# A nanobody against a MoaF-related protein

Target, a MoaF-related domain-containing protein from Enterobacterales: MHSNIYPFVYKAYVFDYDGFVARVTFISETEINFEVLFGPAKGSVGNATYSTQQVSETQYLITWQEEDGGTVVHLDDFVKGQSYSHYTNARHEFFVMNGSICEVIA

Starting nanobody: QVQLQESGGGLVQPGGSLRLSCTASESISSLKVMGWYRQISGKERELVARIYIAVDEPDYSDSVKGRFTITRDNTKNTVYLQMNSLKRGDTAVYYCNAQVFRDGGLVSIWGQGTQVTVSS

Structure prediction before any mutation:
């Protein structure tokens, strides 16, 4: 039986939510690195264990929890370049965002 | 609709330099990505360089790293590609590309292309 690798694994992407921009690198099937490039917490970096559920041909529910207890839920379409992000930070502030996904070349 | 106009192509000797320009008909601050692709004769169009507009961060293909530099000037709605140390293999039609987020997705907009020929 062959292992299936999701198309975003081993790649990096810029997620741009108009005022909050982050680069997410899918280091493996379970590990990400993120870096906030613009917006609140610019310059923040971290690693997390993520989980994935494919919910359609092109859409993925991708979730992780940060060390401080913040929770991140994405609905991502890497073909259309569209992302929805629901984020609750450690202070229980809740953000509902949508925006674009662009693959990093190198 | 956003329109893109390229300029700066031409004939240059190996080792020479050219600077390409791409001017958008609207403010580039409303775009997500701007950059350059090229089509070498007989091959598919390939990415050369692009810049993520919101964060002013460039990204380059391996074949041009260290030789090409992408920059932007928001006041002129223009993105530049400085092409140094040109090689015969850089001969191609260079297309400006922009991506705008519209109707829940990224949509590409293309210029008409400018020829770069590296020949002695």
């Amino acid at each position: 039986m062959h292992s299936n690798i999701y198309p975003f694994v081993y790649k990096a992407y810029v997620f741009d939510y108009d005022g909050f921009v982050a680069r997410v690198t899918f280091i493996s099937e379970t590990e990400i690195n993120f870096e906030v490039l613009f917006g609140p917490a610019k310059g923040s970096v971290g690693n997390a264990t993520y989980s994935t559920q494919q919910v359609s041909e092109t859409q993925y529910l991708i979730t992780w929890q940060e060390e401080d207890g913040g929770t991140v839920v994405h609905l991502d379409d890497f073909v259309k370049g569209q992302s929805y992000s629901h984020y609750t930070n450690a202070r229980h502030e809740f953000f509902v965002m949508n925006g674009s996904i662009c693959e990093v070349i190198a | 609709q956003v329109q893109l106009q390229e300029s700066g192509g031409g004939l240059v000797q190996p080792g020479g330099s050219l600077r390409l320009s791409c001017t958008a008909s609207e403010s580039i601050s409303s775009l997500k990505v701007m950059g350059w692709y090229r089509q070498i004769s007989g091959k598919e169009r390939e990415l050369v360089a692009r810049i993520y507009i919101a964060v002013d961060e460039p990204d380059y293909s391996d074949s041009v790293k260290g030789r090409f530099t992408i920059t932007r000037d928001n006041t002129k709605n223009t993105v530049y590609l400085q092409m140094n140390s040109l090689k015969r293999g850089d001969t191609a039609v260079y297309y400006c590309n922009a991506q705008v987020f519209r109707d829940g997705g990224l949509v590409s907009i293309w210029g008409q292309g400018t020829q770069v020929t590296v020949s002695s």

The site lay mostly on target strands. CDR1 faced the target's Asp16 and Asp18, CDR2 spanned Val14, Val21, Arg23, Leu37 and the C-terminal tail, and CDR3 reached Lys80, Gln82, Gly99 and Ser100. Numbering is sequential along each chain, not an antibody scheme.

The structures and every effect on binding came from computational prediction, not measurement. Each mutant was built on, and compared with, the best design so far, called the reference.

## D59F, F101W and L106A

The nanobody's Asp59 packed on target Ile105 and hydrogen-bonded to its backbone. In CDR3, Phe101 lay on target Gln82, Gly99 and Ser100, while Leu106 touched Ser100 and paired its backbone with that of target Lys80. With D59F, F101W and L106A, the predicted interface was far less stable. No reliable pose emerged, and no single change could be blamed.

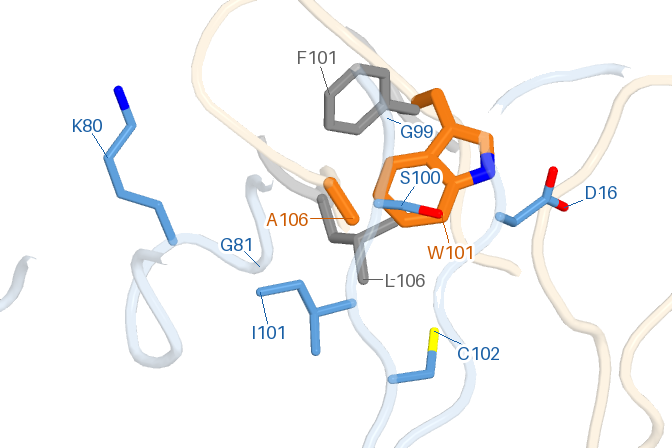
F101W and L106A overlaid on the reference pose near target Lys80, Gly99 and Ser100, with old side chains gray, new ones orange and target residues blue. Dashes in these pictures mark polar contacts in a single prediction; the text goes by what most predictions agree on, which may be fewer bonds.

## D59S

D59S alone shortened and neutralized the aspartate lying against target Ile105. The predicted hold was neither firmer nor looser, so the reference stood. Serine kept the hydrogen bond but lost the packing, and the nanobody's Leu106 gained contact with target Gly81. The charge seemed dispensable.

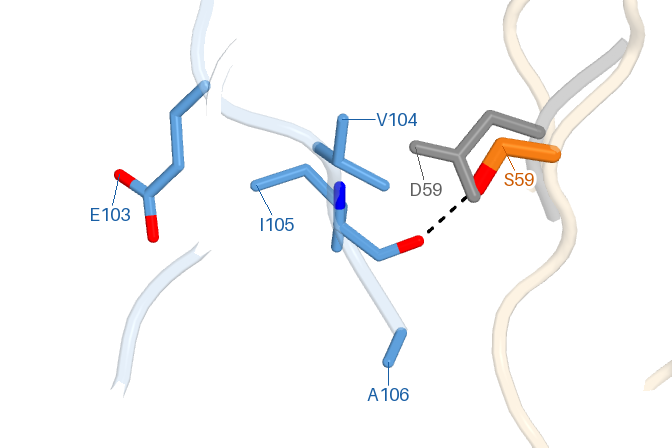
D59S beside target residues Glu103 to Ala106.

## E57L, D59S and F101L

Here D59S was joined by E57L, at a glutamate salt-bridged to target Arg23, and F101L, at the ring lying on target Gln82, Gly99 and Ser100. Binding was predicted to improve, and this mutant became the reference.

Leu57 only grazed target Val14 and Arg23, Ser59 kept its hydrogen bond, and Leu101 rested on target Gly99 and Ser100. Elsewhere on the nanobody, Lys32 reached target Ser100, Leu106 met target Gly81, and framework Lys65 hydrogen-bonded to the backbone of target Ala106. Since D59S alone had been neutral, one or both leucines probably contributed.

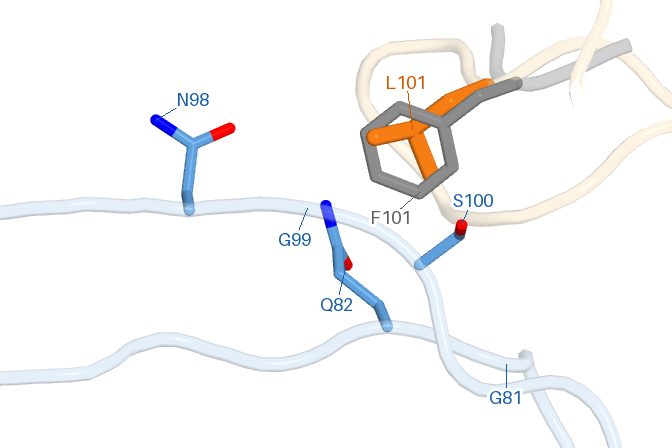
F101L near target Gln82, Gly99 and Ser100.

## L106D

L106D put a carboxylate in place of the leucine that paired with the backbone of target Lys80 and covered Gly81 and Ser100. Predicted binding fell steeply, and the reference was kept. The pose was uncertain, but a short, charged side chain would plausibly cover this patch poorly and be costly to desolvate.

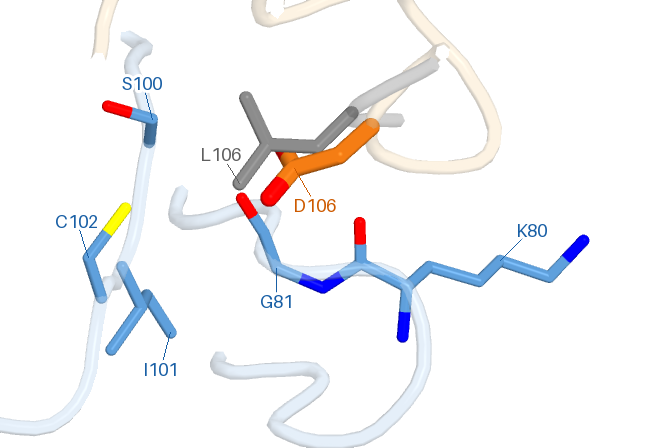
L106D overlaid on the reference pose near target Lys80, Gly81 and Ser100.

## L106P

L106P placed proline at the same backbone pairing with target Lys80. The modelled interface was much less stable, so leucine stayed. No dependable pose was found. Proline lacks an amide hydrogen and restricts the backbone, either of which could have upset the pairing.

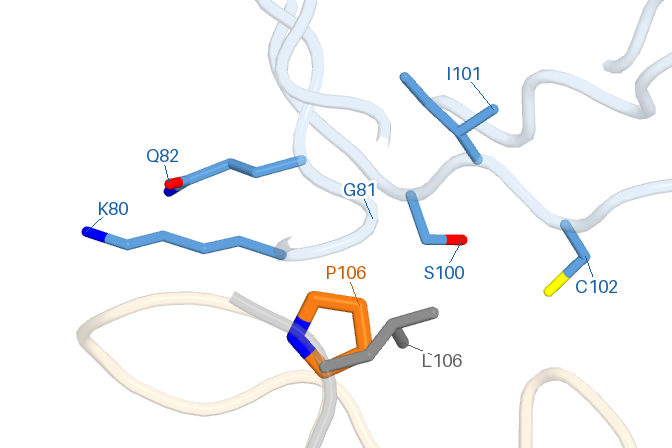
L106P near target Lys80, Gly81 and Ser100.

## S59G

S59G removed the hydroxyl group of the serine bonded to the backbone of target Ile105. The predicted hold was firmer, and the mutant became the reference. Gly59 scarcely met Ile105, but the nanobody's Tyr52 now bonded to that backbone. Losing the side chain may have let the target's tail settle more comfortably against CDR2.

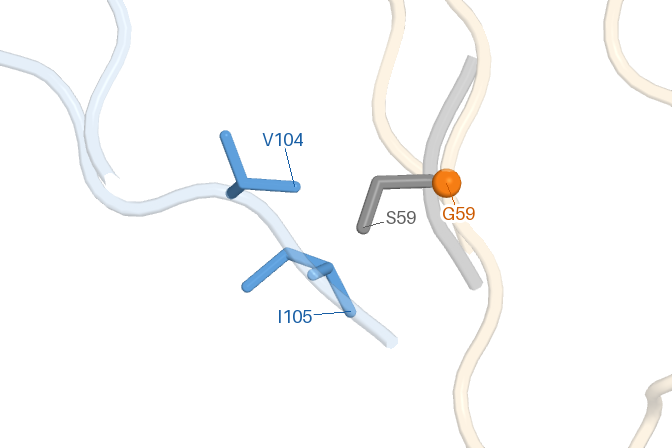
S59G beside target Val104 and Ile105.

## G105L

The nanobody's Gly105 only brushed target Lys80 and Gln82. With G105L, binding was predicted to weaken greatly, and the change was dropped. There was no trustworthy pose to inspect. Glycine may have allowed a CDR3 conformation that leucine could not adopt.

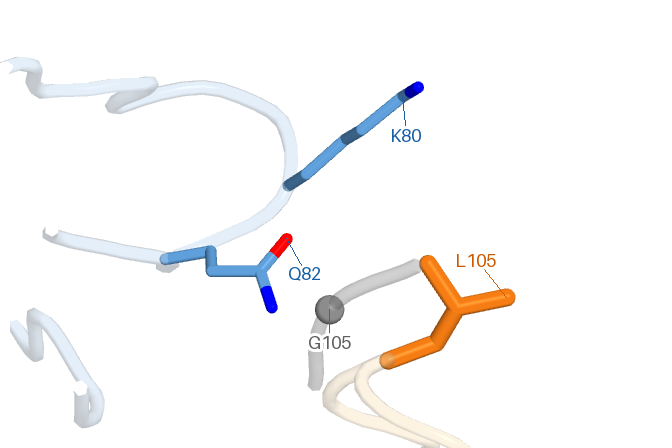
G105L overlaid on the reference pose near target Lys80 and Gln82.

## Y52F

Y52F took the hydroxyl from a tyrosine that packed on target Val14, Cys102 and Glu103 and bonded to the backbones of Glu103 and Ile105. Predicted binding went up, making this the new reference. Phe52 lost those bonds and packed on target Val14, Cys102 and Val104. This largely nonpolar patch may have suited a bare ring, with the hydroxyl's bonds failing to repay its burial.

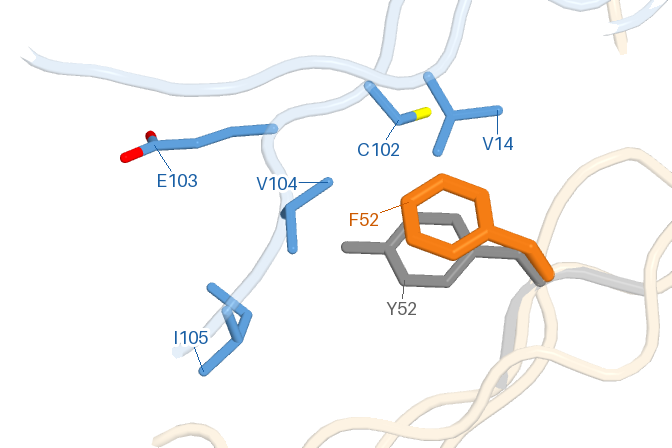
Y52F among target Val14, Cys102 and Val104.

## L57N, Q99I and G105E

L57N, Q99I and G105E altered residues in only light contact: Leu57 with target Val14, Arg23 and Leu37, Gln99 with target Cys102, and Gly105 with target Lys80 and Gln82. The computed interface was far less stable, and the reference stood. No convincing pose remained. Losing Gly105 was again a suspect, though it was not isolated here.

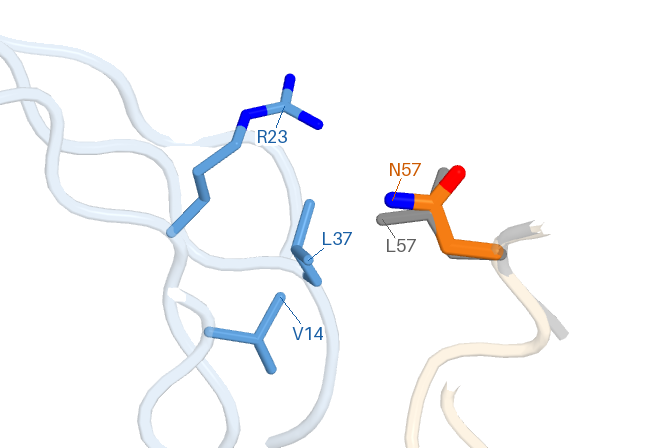
L57N overlaid on the reference pose near target Val14, Arg23 and Leu37.

## K32L

The nanobody's Lys32 formed salt bridges with target Asp16 and Asp18 and packed on Asp16 and Ser100. After K32L, the predicted hold was much looser, so lysine stayed. The pose could not be trusted, but leucine would likely have crowded the carboxylates without offsetting their charge.

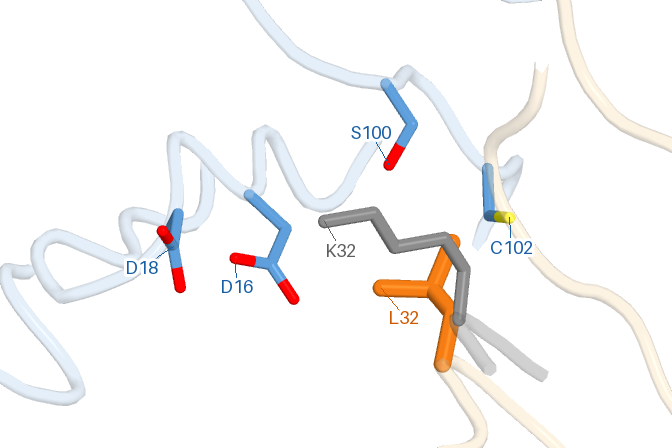
K32L near target Asp16, Asp18 and Ser100.

## A54K, G104E and L106E

The nanobody's Ala54 grazed target Asp16 and Val21, Gly104 grazed target Lys80 and Gln82, and Leu106 covered target Gly81 and Ser100. Together, A54K, G104E and L106E were predicted to weaken binding sharply, and none was kept.

Lys54 gained a salt bridge to target Asp16, a bond to the Asp18 backbone and packing on Phe38, while Glu104 remained peripheral. Glu106 kept the backbone pairing but lost its packing, and the nanobody's Lys32 left target Ser100. Those losses may have outweighed the gains, echoing L106D.

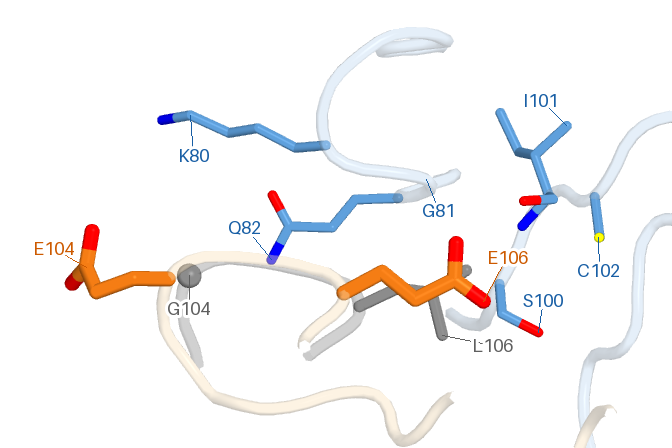
L106E and G104E near target Lys80, Gln82 and Ser100.

## K32R

K32R offered a guanidinium to target Asp16 and Asp18, the lysine's partners. Predicted binding stayed about flat, leaving the reference unchanged. Arginine kept the salt bridges and added hydrogen bonds to target Ser100 and the Asp16 backbone. The positive charge seemed to matter more than the extra bonds.

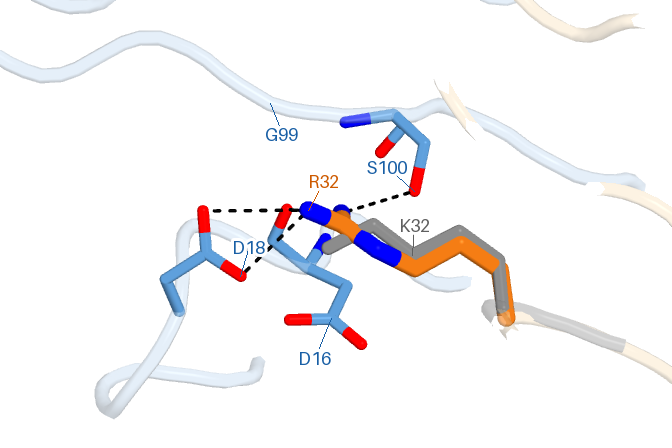
K32R near target Asp16, Asp18 and Ser100.

## F52Y, D103Q and L106I

F52Y restored the hydroxyl to the ring on target Val14, Cys102 and Val104. D103Q altered an aspartate skimming target Gln82, and L106I reshaped the leucine over target Gly81 and Ser100. The predicted interface was less stable, and the reference stood.

Tyr52 regained its backbone bonds but left target Val104, Gln103 made no lasting contact, and Ile106 kept leucine's contacts. Reversing Y52F was a plausible cause, although the other changes could have contributed.

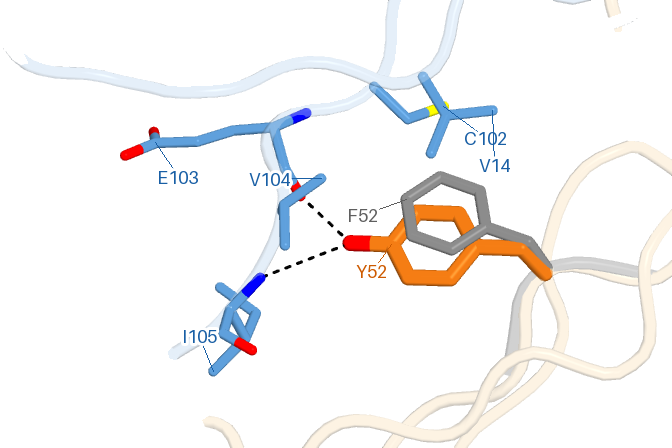
F52Y among target Val14, Cys102, Glu103 and Ile105.

## L57A

L57A trimmed the leucine that brushed target Val14, Arg23 and Leu37. The predicted hold was looser, so leucine was retained. Ala57 had no persistent contact, suggesting that even loose nonpolar cover was useful here.

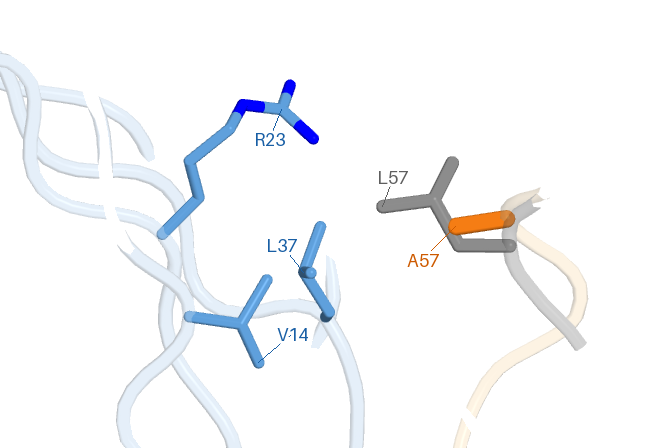
L57A near target Val14, Arg23 and Leu37.

## K32S

K32S put a small polar residue where lysine had bridged to target Asp16 and Asp18. Binding was predicted to weaken, and the change was discarded. Ser32 hydrogen-bonded to target Ser100, but the salt bridges were gone. Serine fared less badly than leucine had, perhaps because it left the aspartates room for water.

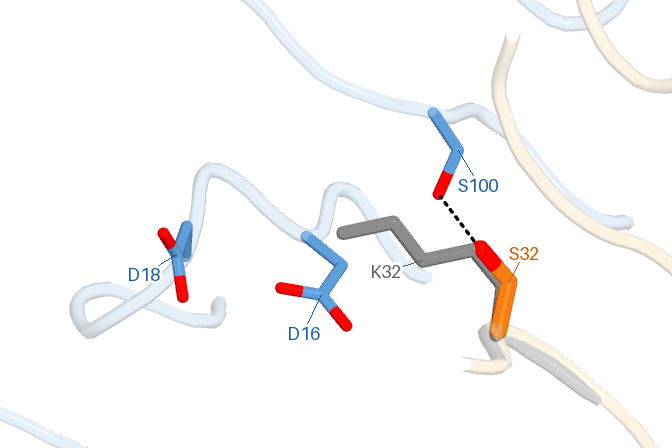
K32S near target Asp16, Asp18 and Ser100.

## V55G, R102G and G104D

The nanobody's Val55 packed on target Val21 and Leu37. Arg102 skimmed target Gln82, and Gly104 skimmed both Gln82 and Lys80. With V55G, R102G and G104D, predicted binding dropped a long way, and the reference stood.

Asp104 packed on target Lys80 and formed a salt bridge to it, but Gly55 only grazed target Leu37 and Gly102 stayed marginal. Lost nonpolar packing or an altered CDR3 conformation could each have been responsible.

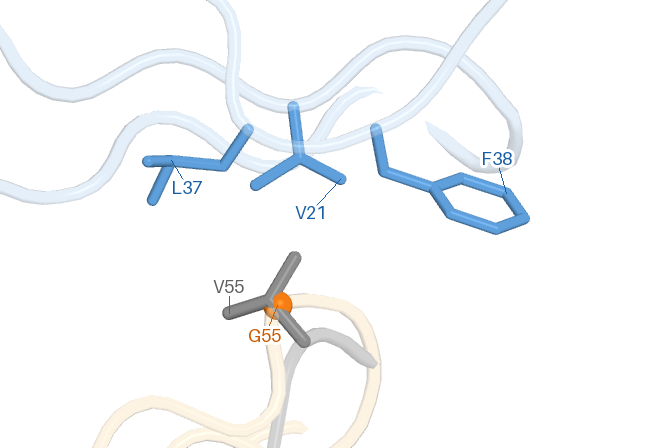
V55G near target Val21, Leu37 and Phe38.

## What the target wants

The best design was the reference reached with Y52F, carrying Y52F, E57L, D59G and F101L relative to the start. Its interface was confidently modelled, and it was predicted to bind far better than the starting nanobody.

Final sequence: QVQLQESGGGLVQPGGSLRLSCTASESISSLKVMGWYRQISGKERELVARIFIAVDLPGYSDSVKGRFTITRDNTKNTVYLQMNSLKRGDTAVYYCNAQVLRDGGLVSIWGQGTQVTVSS

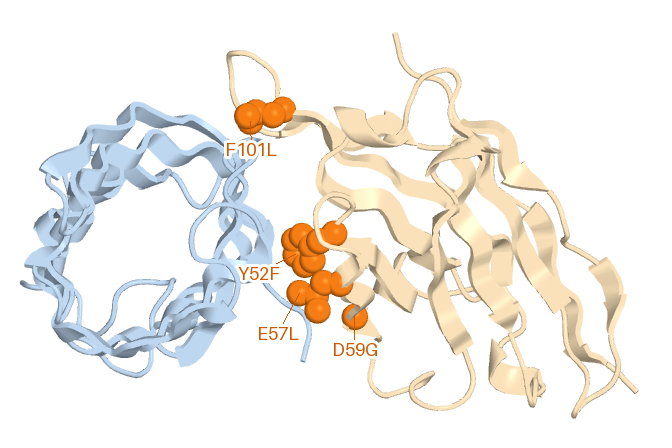
The final complex, with the target pale blue, the nanobody pale orange and side chains that differ from the start as orange spheres.

The predictions favored lysine or arginine at nanobody position 32, facing target Asp16 and Asp18. In CDR2 they favored phenylalanine at 52 on target Val14, Cys102 and Val104, leucine over alanine at 57, and glycine at 59 beside the tail. In CDR3 they favored Leu106, covering target Gly81 and Ser100 with its backbone free to pair with Lys80.

The nanobody's Val55 and Leu101 supplied further packing but were never tested singly. Its Val33, Leu47, Arg50 and Lys65 held the target's C-terminal stretch and were never varied.

The predictions argued against neutralizing position 32, putting an acid or proline at 106, and probably replacing Gly105. Added hydrogen bonds or salt bridges did not guarantee better predicted binding, particularly when nonpolar packing was lost along the way.